The starting design is a nanobody directed at a bacterial MaoC-like domain-containing protein.

Target sequence: MTAETLAVGSQLPEHRFGPIDAAAVRCYAEASGDANPIHVDAGAAKAIGLDGPIVQGMLLMGLVDSALAAWLPQARCDKLSSRFALPVAVGSPVTVAARVVRLDSPEGRRRVTLRIFVRDGADKVVALAEAVLTG

Starting nanobody: QVQLVESGGGLVQAGGSLRLSCAASGSDPIILEEGWYRQAPGKQRELVATISMIGATNYADSVKGRFTISRDNAKNTVYLQMNSLKPEDTAVYYCRHEVLEGSYEYDYWGQGTQVTVSS

Residues are numbered sequentially along each chain, not by an antibody scheme. All structures and binding changes here come from computer prediction, not from laboratory measurement.

The nanobody sits against a set of target strands and nearby loops. In CDR1, Leu32 rests on the target's Arg115, Phe117 and Leu128. In CDR2, Met53 meets target Leu128, and Ile54 meets target Ser81 and Glu130. In CDR3, Glu98 and Glu105 both form salt bridges with target Arg99 and Arg115, Leu100 touches target Val125, and Ser103 hydrogen-bonds to target Arg119 and Asp123.

Every change below is in the nanobody. Each variant is made from and compared with the template, the best design so far, which changes only where stated.

## Position 100

Q: What happens when Leu100 is changed to His?

A: Computed binding goes down sharply. Leucine lay against the target's Val125, whereas the variant has no reliable placement. A polar ring may be a poor substitute at this greasy contact.

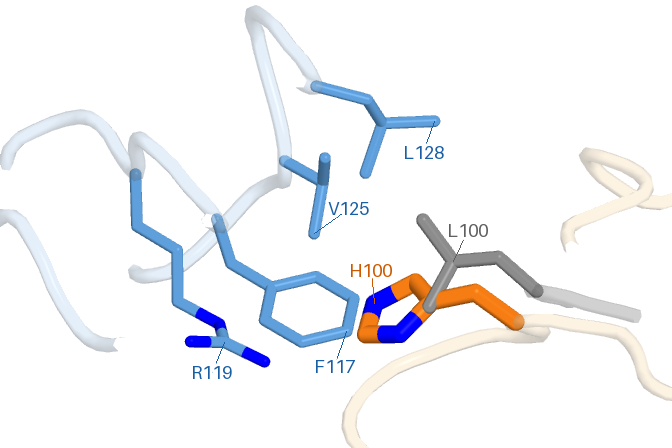
Leu100 to His near target Phe117, Val125 and Leu128, with the old side chain gray, the new one orange and the target's residues blue. In every panel, a dashed line is a polar contact in that particular model; the description keeps to bonds found in a majority of the models.

## Position 103

Q: How does Ser103 to Asn fare?

A: Predicted affinity increases, and this variant becomes the template. Serine bonded to target Arg119 and the Asp123 backbone. Asparagine gives up the first but hydrogen-bonds to the backbone of both Asp123 and Val125, so its longer amide seems to suit this target loop. The nanobody's Ile30 and Leu100 also gain contact with target Leu128, while Leu32 leaves target Phe117.

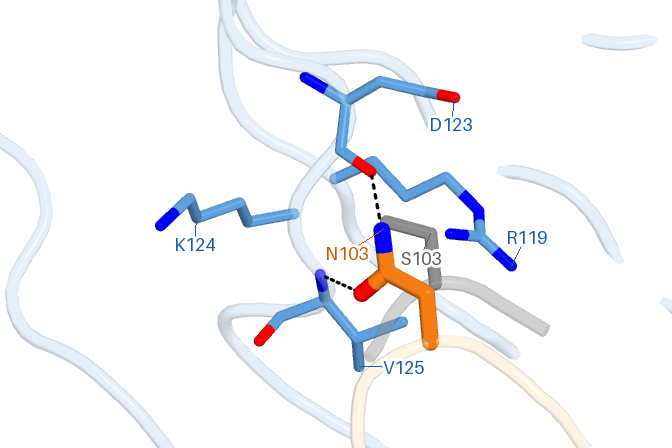
Ser103 to Asn, with target Arg119, Asp123, Lys124 and Val125.

## Position 52

Q: What does Ser52 to Gly do in CDR2?

A: Computed binding is about the same, so serine stays. Its hydrogen bond to target Glu130 is lost, and glycine only grazes that residue. A new bond from the nanobody's Met53 backbone to the same glutamate may compensate.

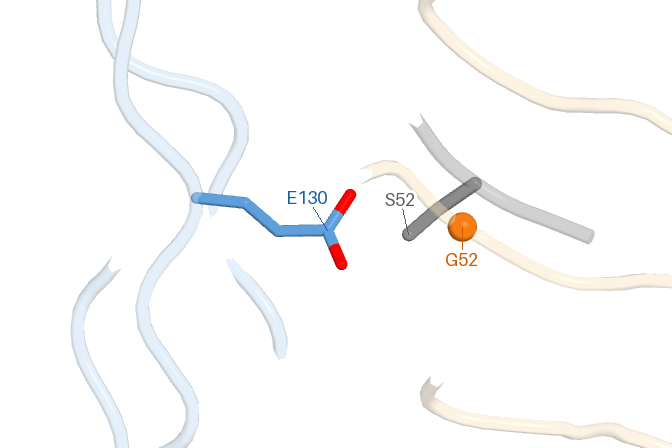
Ser52 to Gly beside target Glu130.

## Position 30

Q: What follows from Ile30 to Arg in CDR1?

A: The modelled interaction gets weaker. Arginine keeps isoleucine's contact with target Leu128, and adds contact with target Ala85 and a hydrogen bond to its backbone. These gains do not explain the decline, though a positive charge near target Arg83 could be unfavorable.

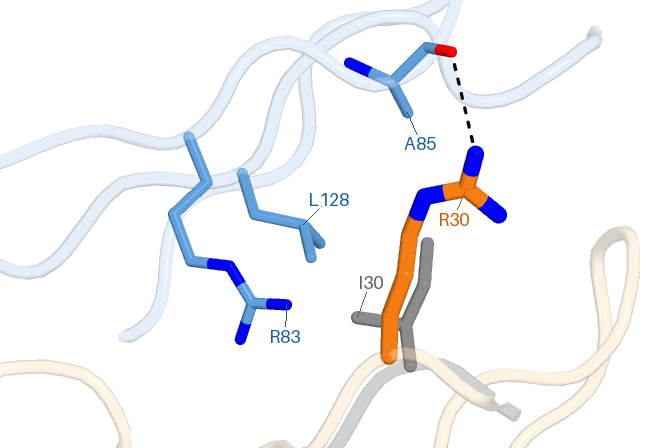
Ile30 to Arg, with target Arg83, Ala85 and Leu128.

## Position 33

Q: What about reversing a charge, with Glu33 to Arg?

A: Predicted affinity hardly moves, and the change is not kept. Glutamate only brushed target Arg115, and arginine brings a like charge close to it. New hydrogen bonds from the nanobody's Thr57 and Asn58 to target Arg102 may offset the repulsion.

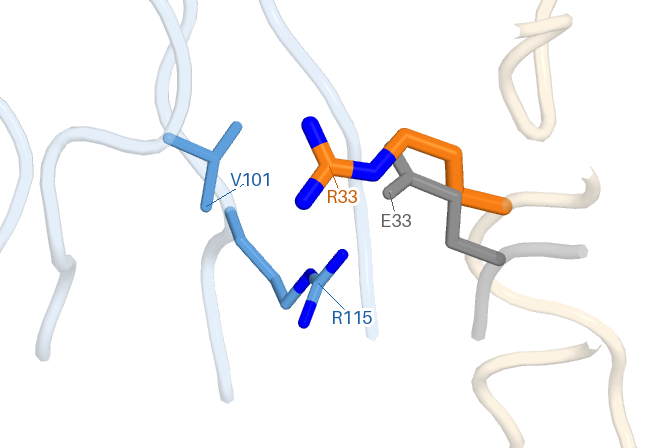
Glu33 to Arg near target Val101 and Arg115.

## Position 100

Q: How does Leu100 to Arg compare?

A: This variant is expected to be a much weaker binder. The template's leucine touches target Val125 and Leu128, but with arginine the nanobody finds no dependable pose. A long, charged side chain probably fits badly among these nonpolar residues.

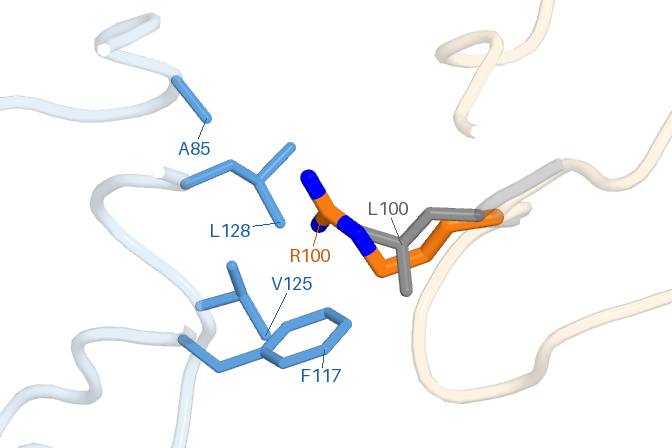
Leu100 to Arg, laid onto the template's pose, with target Ala85, Phe117, Val125 and Leu128.

## Positions 31 and 105

Q: What if Ile31 to Met is combined with Glu105 to Asp?

A: Predicted affinity decreases steeply, and the variant's position is uncertain. Ile31 had only glancing contact with target Arg83, while Glu105 paired with target Arg99 and Arg115 and lay against Phe117. The shorter aspartate may not reach both arginines, but the two changes cannot be judged separately.

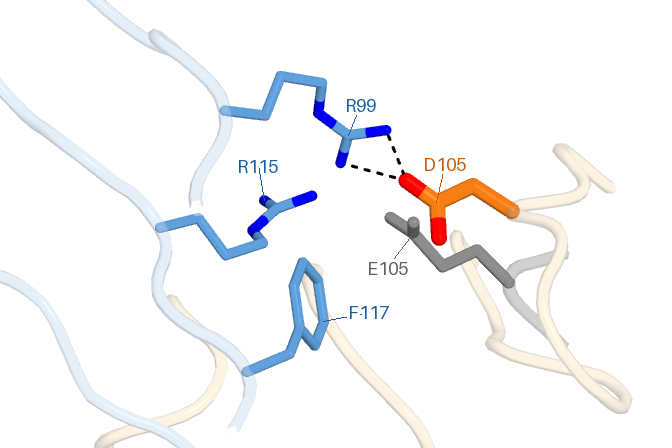
Glu105 to Asp, with target Arg99, Arg115 and Phe117.

## Position 105

Q: And Glu105 to Asn alone?

A: The modelled interaction gets far weaker, with no trustworthy pose. Asparagine is shorter and neutral, so it cannot reproduce glutamate's salt bridges to target Arg99 and Arg115, which likely anchor CDR3.

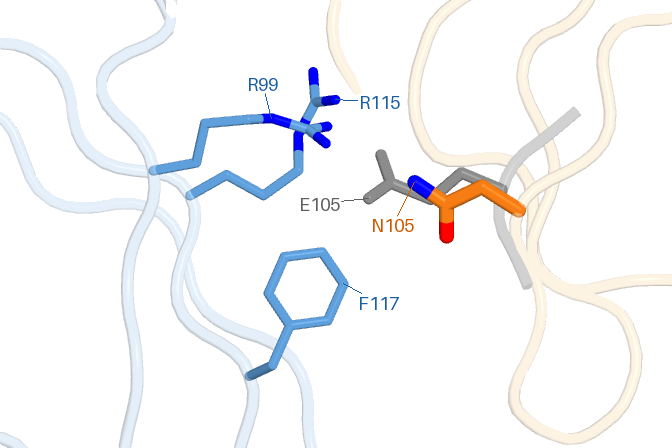
Glu105 to Asn beside target Arg99, Arg115 and Phe117.

## Position 52

Q: What comes of Ser52 to Asn?

A: Computed binding goes down. Both residues hydrogen-bond to target Glu130, so the contacts offer no clear reason. Since glycine was tolerated, extra bulk may be the difficulty.

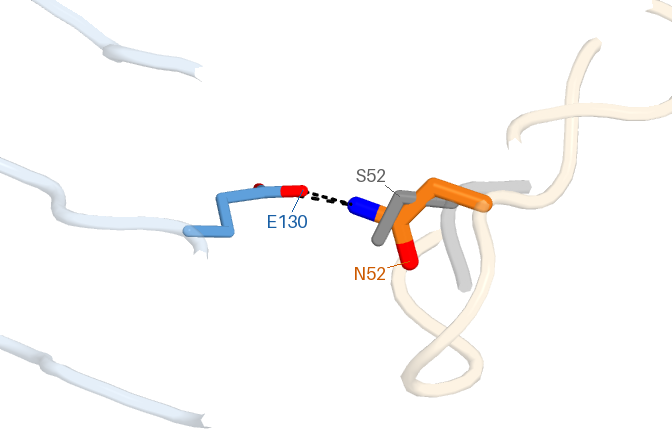
Ser52 to Asn next to target Glu130.

## Position 54

Q: What is the effect of Ile54 to Ala?

A: The variant is expected to be a much stronger binder and becomes the template. Isoleucine lay against target Ser81 and Glu130. Alanine leaves Ser81 but still touches Glu130 and adds a hydrogen bond to it from its own backbone, while neighboring Met53 reaches target Arg83. The smaller side chain plausibly lets CDR2 settle closer to the strands.

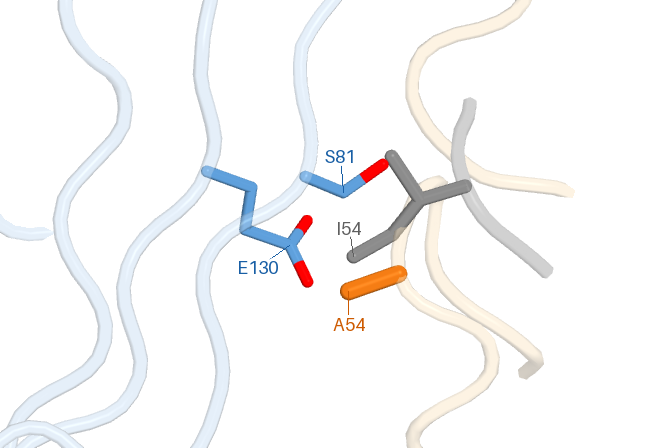
Ile54 to Ala, with target Ser81 and Glu130.

## Position 100

Q: How does an isomer do, with Leu100 to Ile?

A: Predicted affinity decreases greatly. Leucine's contact with target Leu128 gives way to one with Phe117. In CDR2, Met53 loses target Arg83 and Glu130, and Ala54 loses its backbone bond. With histidine and arginine also costly, leucine's shape seems to matter as well as its nonpolar character.

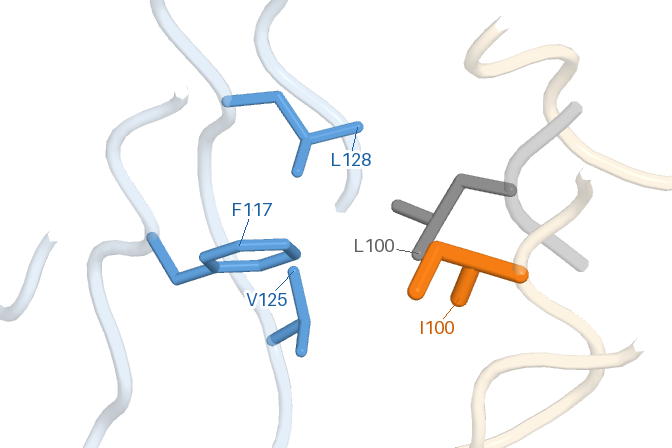
Leu100 to Ile among target Phe117, Val125 and Leu128.

## Positions 30 and 103

Q: What do Ile30 to Asp and Asn103 to Tyr do together?

A: Computed binding drops a long way, and no pose can be trusted. In the template, Ile30 rests on target Arg83 and Ala85, and Asn103 bonds to the backbone of target Asp123 and Val125. Aspartate removes nonpolar surface and tyrosine removes the amide, so either or both could be responsible.

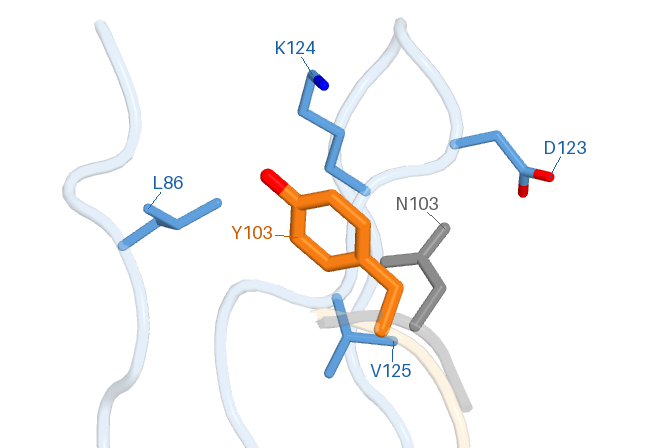
Asn103 to Tyr, laid onto the template's pose, with target Leu86, Asp123, Lys124 and Val125.

## Positions 32 and 106

Q: How about Leu32 to Ile with Tyr106 to Val?

A: The modelled interaction gets stronger, and both changes enter the template. Ile32 touches target Arg115 and Leu128 as leucine did, and neither residue at 106 makes lasting target contact. Met53 gains contact with target Ser82 and a bond from its backbone to target Arg83, while Ala54 loses its backbone bond and Leu100 leaves target Leu128. The benefit may come from this repositioning, but neither change can claim it alone.

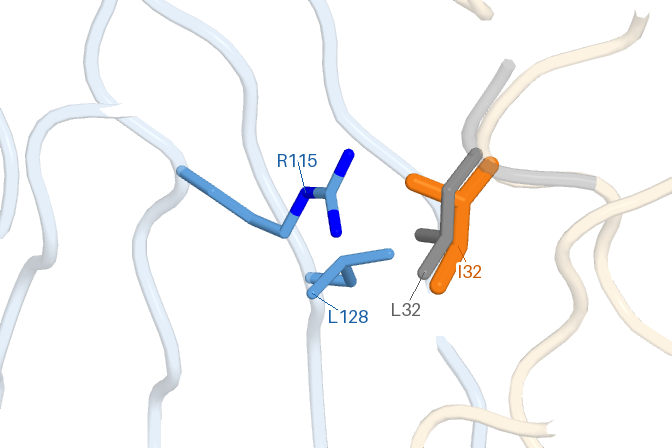
Leu32 to Ile, with target Arg115 and Leu128.

## Positions 30 and 54

Q: What results from Ile30 to Val plus Ala54 to Arg?

A: A far weaker binder is expected, with no settled placement. Valine shortens the side chain that met target Arg83 and Ala85, and arginine adds bulk where alanine touched target Glu130. Crowding at 54 is plausible, though this pair does not isolate it.

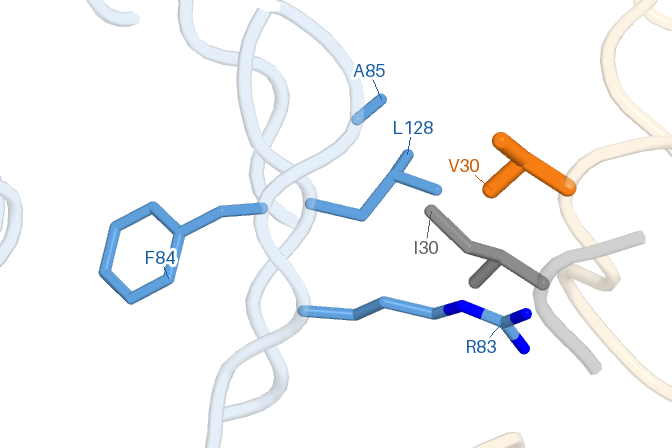
Ile30 to Val near target Arg83, Phe84, Ala85 and Leu128.

## Position 54

Q: What does Ala54 to Lys do by itself?

A: Computed binding goes down heavily. Lysine forms no salt bridge with target Glu130, alanine's former partner, and instead touches target Ser81 and bonds to the Ser82 backbone. Ser52 and Met53 lose their hydrogen bonds, and Ile32 leaves target Leu128. New salt bridges from the nanobody's Glu33 and Glu98 do not make up for this, suggesting that the long side chain dislodges CDR2.

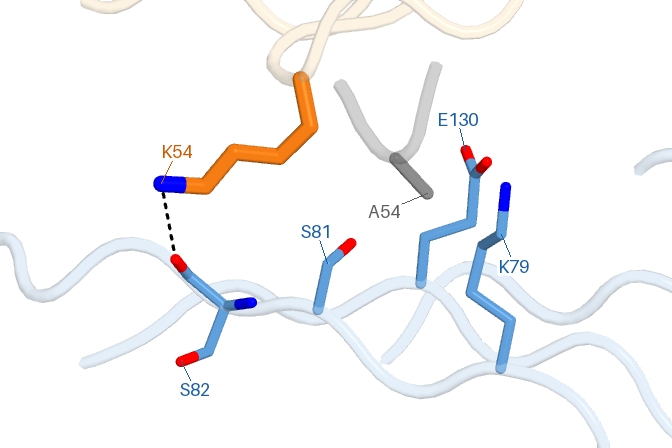
Ala54 to Lys, with target Lys79, Ser81, Ser82 and Glu130.

## Position 105

Q: How does Glu105 to Thr turn out?

A: Predicted affinity decreases sharply. Threonine still touches target Phe117, but the salt bridges to target Arg99 and Arg115 are gone. As with asparagine, a short, neutral residue appears unable to replace glutamate.

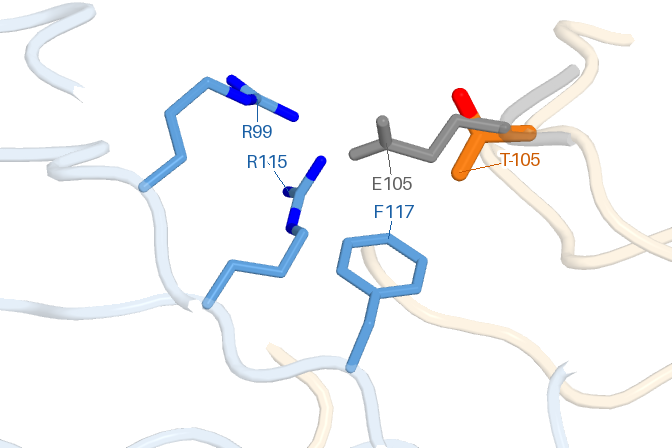
Glu105 to Thr, with target Arg99, Arg115 and Phe117.

## Position 98

Q: What happens with Glu98 to Tyr in CDR3?

A: The modelled interaction gets weaker. Tyrosine lies against target Arg115 where glutamate formed a salt bridge, and Met53 loses target Ser82. Charge pairing seems worth more here than an aromatic contact.

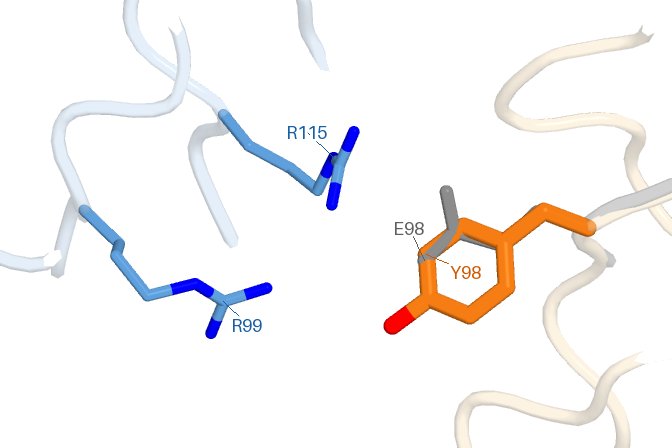
Glu98 to Tyr beside target Arg99 and Arg115.

## Position 54

Q: What about Ala54 to Thr?

A: Computed binding is essentially unchanged, so alanine stays. Threonine keeps contact with target Glu130, hydrogen-bonds to it, and also touches target Lys79 and Ser81. Met53 loses its backbone bond to target Arg83, which may cancel these gains.

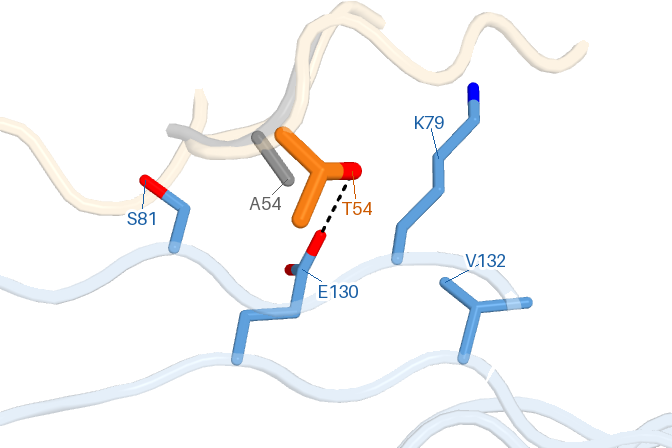
Ala54 to Thr among target Lys79, Ser81, Glu130 and Val132.

## What this target wants

The best design carries Leu32 to Ile, Ile54 to Ala, Ser103 to Asn and Tyr106 to Val. It is expected to be a much stronger binder than the start, and its interface is modelled with confidence.

Final nanobody: QVQLVESGGGLVQAGGSLRLSCAASGSDPIIIEEGWYRQAPGKQRELVATISMAGATNYADSVKGRFTISRDNAKNTVYLQMNSLKPEDTAVYYCRHEVLEGNYEVDYWGQGTQVTVSS

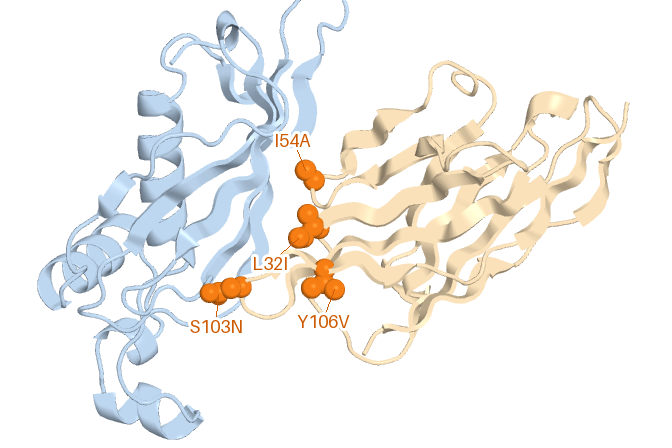
The whole final complex, with the target pale blue, the nanobody pale orange and the side chains that differ from the start as orange spheres.

In CDR3, the predictions favor glutamates at 105 and 98, the first pairing with target Arg99 and Arg115 and the second with Arg115. They favor asparagine at 103 to hydrogen-bond with the target's loop backbone. They also favor keeping Leu100, although its final contacts do not explain why.

In CDR2, they favor small residues on either side of Met53, which spreads across target Ser82, Arg83 and Leu128 to Glu130. That means serine or glycine at 52 and alanine or threonine at 54. In CDR1, they favor nonpolar side chains, with Ile30 against target Arg83 and Ala85, and Ile32 against target Arg115 and Leu128.

The changes to avoid, by these predictions, are neutralizing either CDR3 glutamate, replacing Leu100 even with isoleucine, putting arginine at 30, and adding bulk at 52 or a long side chain at 54.